# Stepwise edits to a nanobody designed against TusC

The target was the sulfurtransferase complex subunit TusC from the Asgard group, possibly a single domain of it. The modelled site lay mainly on helices, with some loop residues, and mixed hydrophobic side chains with charged ones, mostly acidic. The binder was a 120-residue nanobody.

Target sequence: MENYEKQVVICLIQPPIGTLFPVEGLRMTVALSGDMEPVTVAMDDGVYAFLKGCDRTMYQEHFNFIKEIDLEILVDKRALDERGLTADDLIEGVEVKEHEEIHKLLSSVDVVIPF

Starting nanobody: QVQLVESGGGLVQAGGSLRLSCAASGSSGRFNYMGWYRQAPGKQREVVATSSIRGSTFYADSVKGRFTISRDNDKNTVDLQMNNLKPEDTADYYCRAALIYYDGDITDYWGQGTQVTVSS

None of these binders was made or assayed; all structures and binding effects were computed. Numbering is sequential along each chain and follows no antibody scheme. Each step was made on, and compared with, the best design so far, called the parent sequence.

## Step 1: T50L and D103V

Binder Thr50, in CDR2, hydrogen-bonded to the backbone of target Glu68, and the backbone of Asp103, in CDR3, bonded to target Arg27. With T50L and D103V, the binder was predicted to bind more weakly than the parent sequence.

Both bonds disappeared: Leu50 only grazed target Ile69, as Val103 did Arg27. Binder Phe58 also left target Asp70. The lost bonds probably mattered, although neither edit could be blamed alone. Both were discarded.

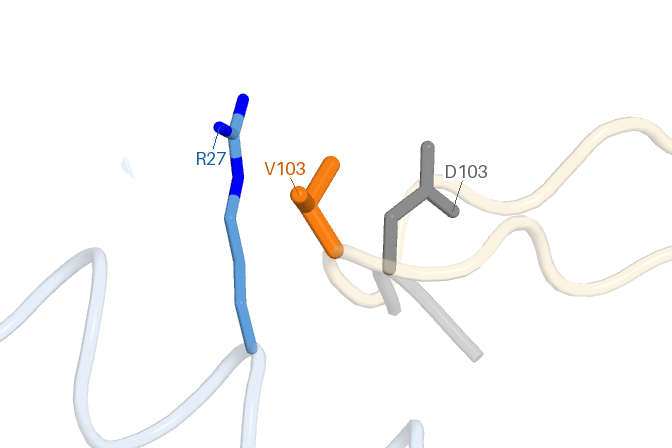
D103V beside target Arg27, with the old side chain gray, the new one orange and the target blue. Each close-up shows one of several predicted models, with close polar atoms joined by dashes; the text counts only contacts that most of the models share.

## Step 2: D103E

D103E lengthened the acidic CDR3 residue whose backbone bonded to target Arg27. The variant was expected to bind less avidly than the parent sequence.

Glu103 kept both the charge and the backbone bond, so the contacts did not explain the decline. Asp103 stayed.

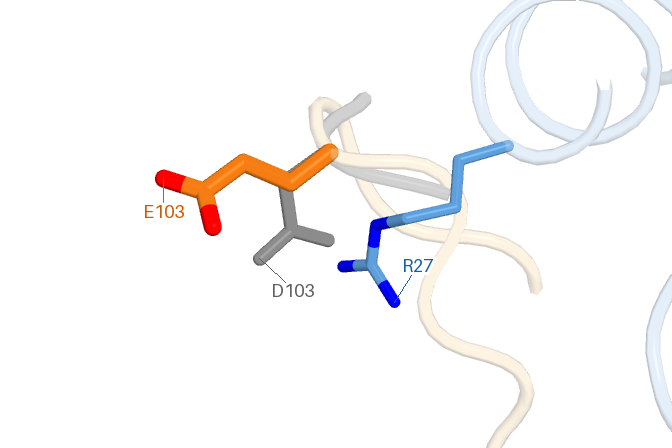
D103E with target Arg27.

## Step 3: T50H

T50H placed an imidazole ring in CDR2, where threonine had bonded to the backbone of target Glu68. For this variant, the predicted strength of binding shrank.

His50 preserved that bond and lay against target Ile69, but the binder's framework residues Tyr37 and Val47 lost their hold on Glu68. The bulkier side chain may have disturbed its neighbours, as leucine may have done earlier. Thr50 was retained.

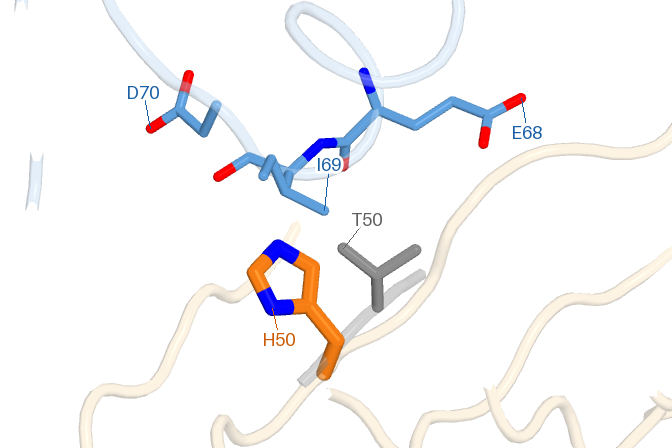
T50H with target Glu68, Ile69 and Asp70.

## Step 4: N32T and I106L

Binder Asn32, in CDR1, only brushed target Gly34, whereas Ile106, in CDR3, rested against target Val30 and Phe65. Due to N32T and I106L together, the modelled interaction was undermined.

Both new residues reproduced the old contacts, and binder Arg54 even gained hydrogen bonds to the target backbone at Ser33 and Gly34. The contacts revealed neither a cause nor which edit was responsible. The pair was dropped.

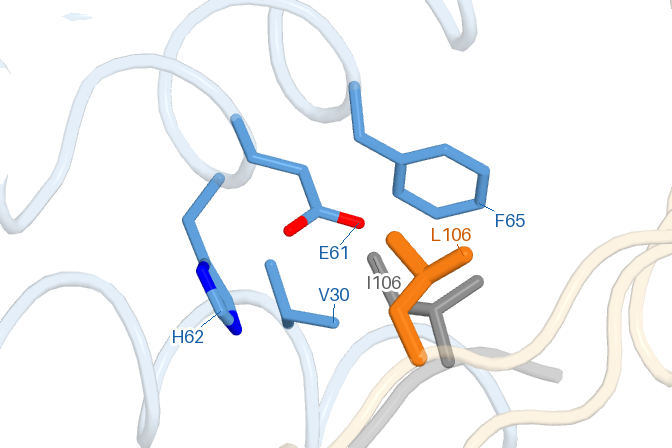
I106L with target Val30, Glu61, His62 and Phe65.

## Step 5: I53L

Binder Ile53, in CDR2, had no lasting contact with the target. Once I53L was introduced, the predicted interaction persisted essentially unaltered.

Leu53 was equally disengaged, which probably made this exchange of isomers neutral. It was not carried forward.

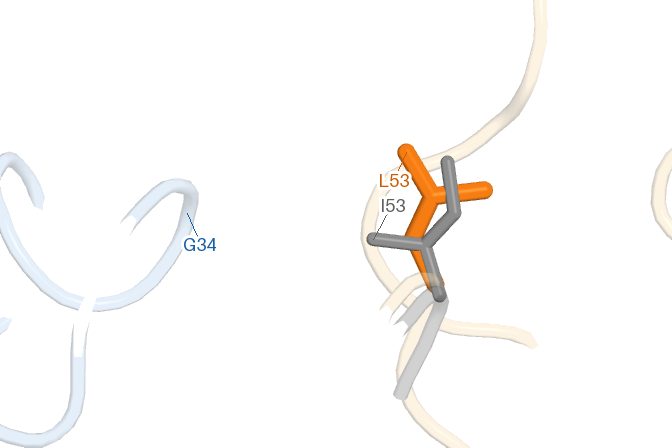
I53L with target Gly34.

## Step 6: G104N

G104N added a side chain to the CDR3 glycine whose backbone hydrogen-bonded to target His62. The prediction was that it greatly reduced binding.

The variant could not be placed reliably on the target, leaving its contacts unknown. Glycine fits tight spaces and adopts backbone angles unfavorable to other residues, and either property may have been needed here. The edit was rejected.

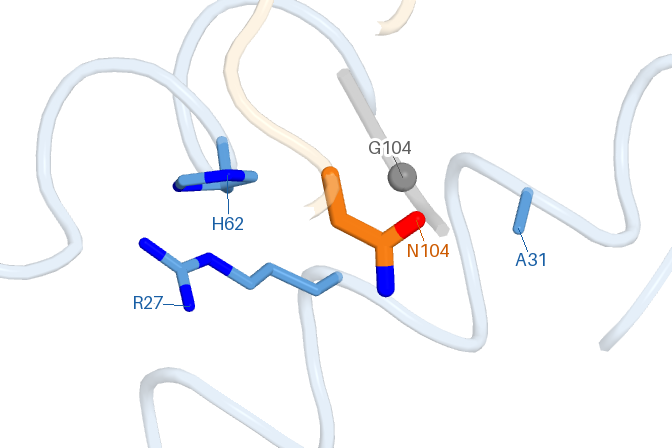
G104N with target Arg27, Ala31 and His62.

## Step 7: G104R

G104R replaced the same glycine, the partner of target His62, with a long, cationic residue. This binder was computed to bind far more weakly than the parent sequence.

Again no dependable pose emerged. Repulsion from target Arg27 was conceivable, but could not explain the similar result with neutral asparagine. Gly104 stayed.

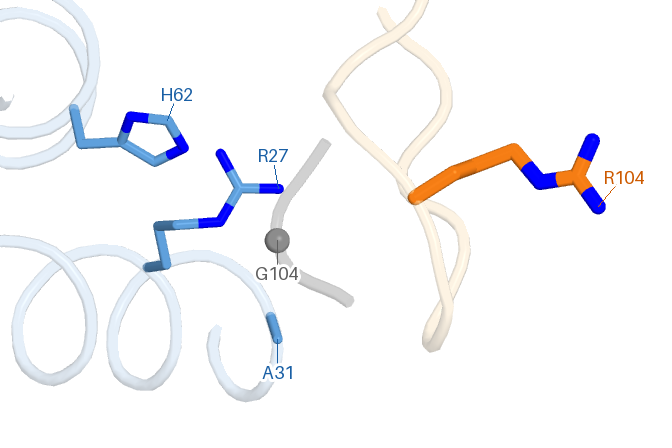
G104R laid onto the parent sequence's pose, with target Arg27, Ala31 and His62.

## Step 8: I100N and G104W

In CDR3, I100N made a polar residue of the isoleucine contacting target Val30 and Phe65, while G104W put an indole on the glycine bonded to target His62. The variant was expected to bind far less avidly than the parent sequence.

Its placement was uncertain. Losing glycine may have been sufficient, so the cost of Asn100 could not be separated. Neither edit was kept.

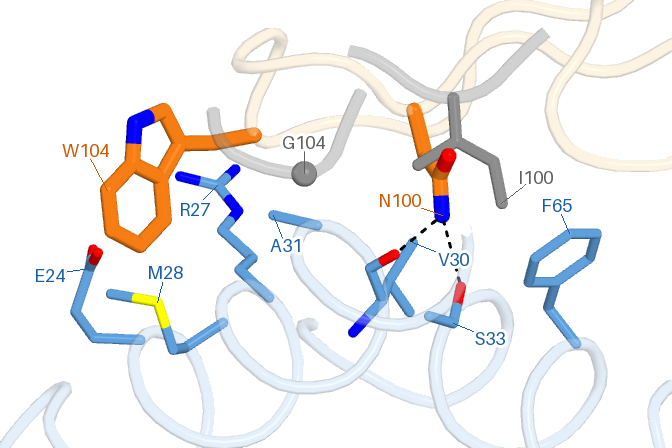
I100N and G104W with target residues including Arg27, Val30, Ala31 and Phe65.

## Step 9: G104T

G104T introduced a compact, β-branched residue at the binder's backbone contact with target His62. The predicted strength of binding shrank sharply.

The pose was again unreliable. Side chains of differing size and charge had all fared alike, suggesting that the loop depended on glycine's flexibility or minimal bulk. The parent sequence stood.

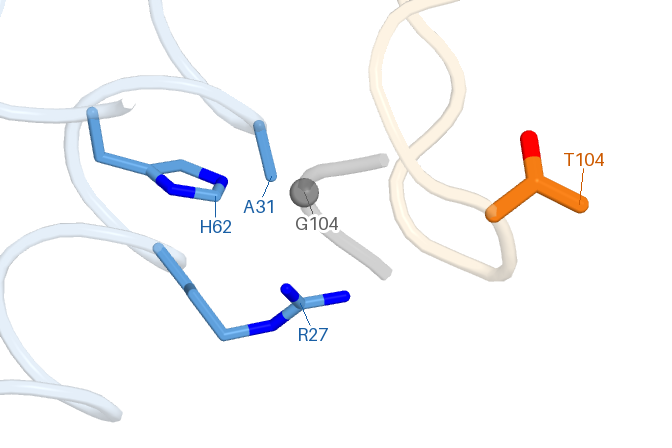
G104T laid onto the parent sequence's pose, with target Arg27, Ala31 and His62.

## Step 10: Y101S and Y102R

Binder Tyr101 and Tyr102, in CDR3, each made only glancing contact with target Ala31. Due to Y101S and Y102R, the modelled interaction was reinforced.

Ser101 and Arg102 remained just as peripheral, but binder Ile106 now reached target His62. Replacing two little-used rings may have let the loop settle closer, although neither edit was examined alone. Both entered the parent sequence.

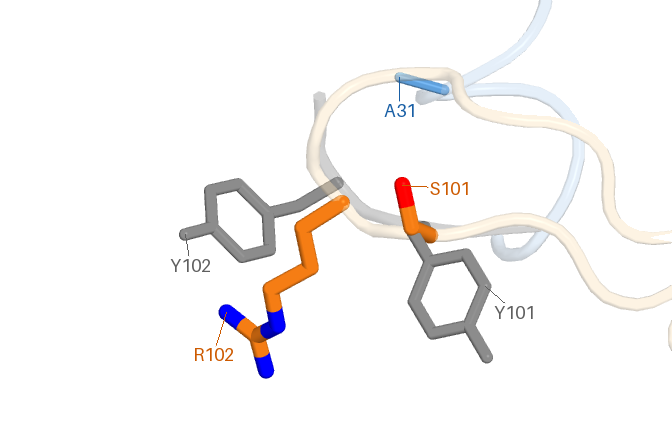
Y101S and Y102R with target Ala31.

## Step 11: F58W

Binder Phe58, in CDR2, lay against target Glu68 and Asp70. Once F58W was introduced, the predicted interaction weakened greatly.

Trp58 retained only Asp70, and binder Tyr37 and Val47 no longer packed against Glu68. The larger ring probably disrupted the close fit around that glutamate. The edit was discarded.

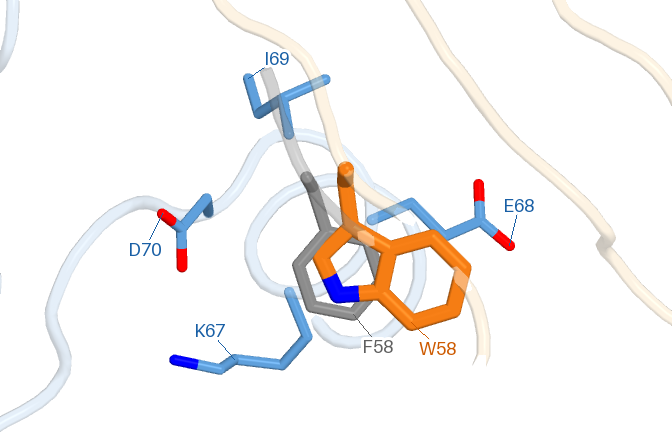
F58W with target Lys67, Glu68, Ile69 and Asp70.

## Step 12: F58R

F58R exchanged the binder ring touching target Glu68 and Asp70 for a flexible cation. It was predicted to reduce binding.

Arg58 formed a salt bridge with target Glu37 and lay along Ile69 and Asp70, hydrogen-bonding to their backbones. However, binder Thr50 lost its bond to target Glu68, and binder Ala98 left target Phe65. Like tryptophan, arginine gave up Glu68, suggesting that new polar contacts could not compensate for a poorer fit there. Phe58 stayed.

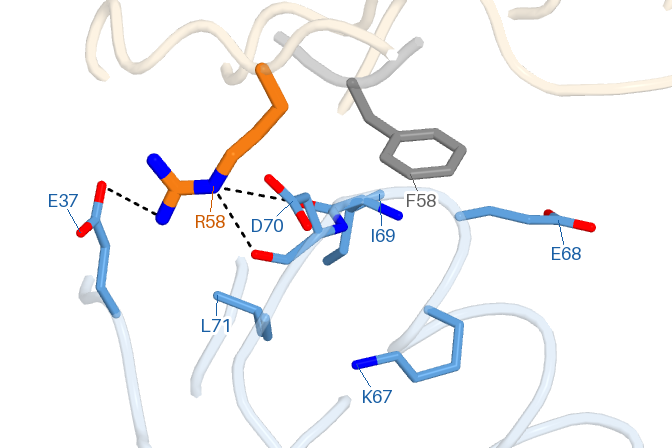
F58R with target residues including Glu37, Glu68, Ile69 and Asp70.

## Step 13: I100V

I100V trimmed one carbon from the CDR3 side chain resting on target Val30 and Phe65. This binder was predicted to bind more strongly than the parent sequence.

Val100 kept the same hydrophobic partners. It may have fitted more comfortably, although the contacts alone did not explain the gain. The edit was carried forward.

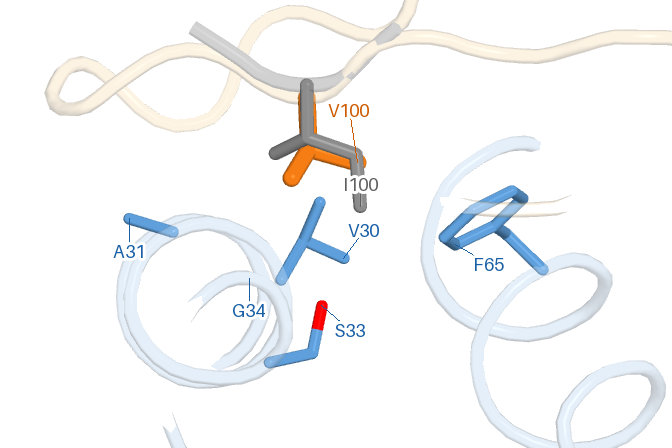
I100V with target residues including Val30 and Phe65.

## Step 14: Y33L

Binder Tyr33, in CDR1, hydrogen-bonded to the backbone of target Ser33 and contacted Phe65 and Ile69. The Y33L variant was expected to bind more avidly than the parent sequence.

Leu33 forfeited the bond but touched target Glu68 as well as Phe65 and Ile69. Binder Thr50 gained packing against Glu68, and binder Ser52 against Ile69. Binder Arg54 traded bonds to the target backbone at Ser33, Gly34 and Met36 for a salt bridge with Glu5. The smaller hydrophobic residue plausibly let CDR2 sit closer to the helix. Leu33 joined the parent sequence.

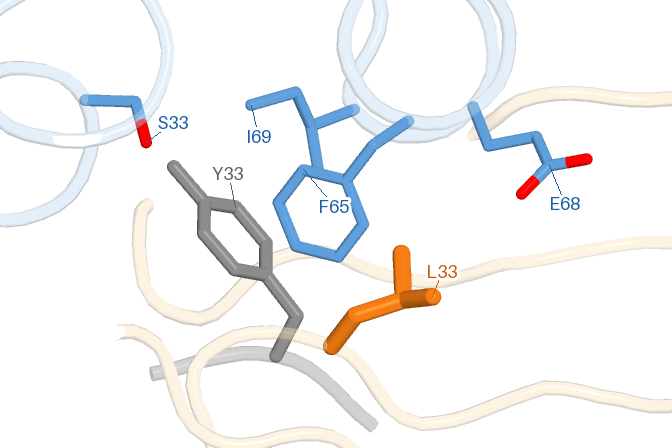
Y33L with target Ser33, Phe65, Glu68 and Ile69.

## Step 15: R96S

R96S removed the CDR3 cation that formed a salt bridge with target Glu68. For this variant, the computed strength of binding fell steeply.

Ser96 made no persistent contact, and binder Tyr37 and Val47 also lost Glu68. The arginine probably both balanced the glutamate's charge and held it against the framework. Arg96 was retained.

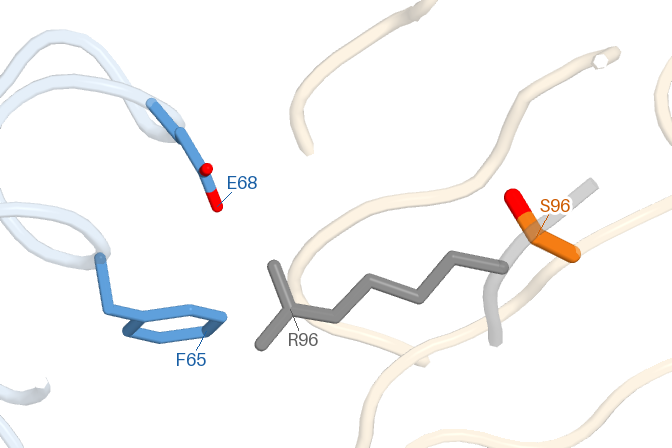
R96S with target Phe65 and Glu68.

## Step 16: I106H

Binder Ile106, in CDR3, by now contacted target Val30, Glu61, His62 and Phe65. Due to I106H, the modelled interaction was severely undermined.

His106 kept only Phe65. Binder Leu33 lost target Phe65 and binder Tyr37 lost Glu68, while binder Ser56 and Ala98 gained contacts with Asp70 and Phe65, respectively. A flat, polar ring probably suited this partly hydrophobic patch poorly and shifted the binder. The edit was rejected.

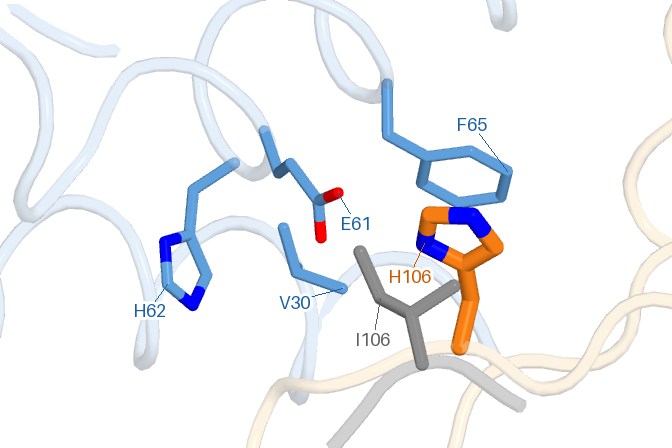
I106H with target Val30, Glu61, His62 and Phe65.

## The resulting design: Y33L, I100V, Y101S and Y102R

The best design carried these four edits. It was predicted to bind far better than the starting nanobody, and its interface was modelled with confidence.

Final sequence: QVQLVESGGGLVQAGGSLRLSCAASGSSGRFNLMGWYRQAPGKQREVVATSSIRGSTFYADSVKGRFTISRDNDKNTVDLQMNNLKPEDTADYYCRAALVSRDGDITDYWGQGTQVTVSS

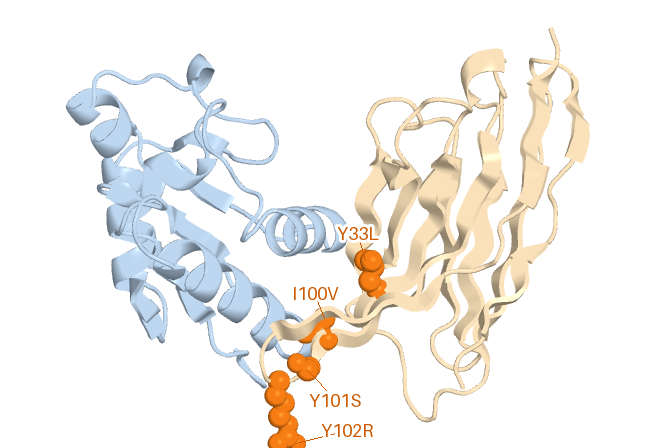
The whole final complex, with the target pale blue, the binder pale orange and the side chains changed by Y33L, I100V, Y101S and Y102R as orange spheres.

## What the predictions favored

The predictions favored a binder that enclosed target Glu68, with a cation at Arg96, hydrogen bonds from Tyr37 and Thr50, and close packing from Leu33, Val47 and Phe58. They also favored modest aliphatic side chains (binder Leu33, Val100 and Ile106) over the hydrophobic surface formed by target Val30, Phe65 and Ile69.

In CDR3, glycine was strongly preferred at position 104, where the backbone bonded to target His62, and aspartate was preferred to glutamate at 103. Serine and arginine together outperformed the tyrosines at 101 and 102. Salt bridges from binder Asp105 to target Arg27, and from binder Arg54 to target Glu5 and Glu37, also featured in the model, although neither binder position was edited.

On this computed evidence, the binder changes to avoid were any side chain at 104, bulkier residues at 50 or 58, loss of the arginine at 96 and a polar ring at 106. Contacts gained elsewhere did not make up for a loosened hold on target Glu68.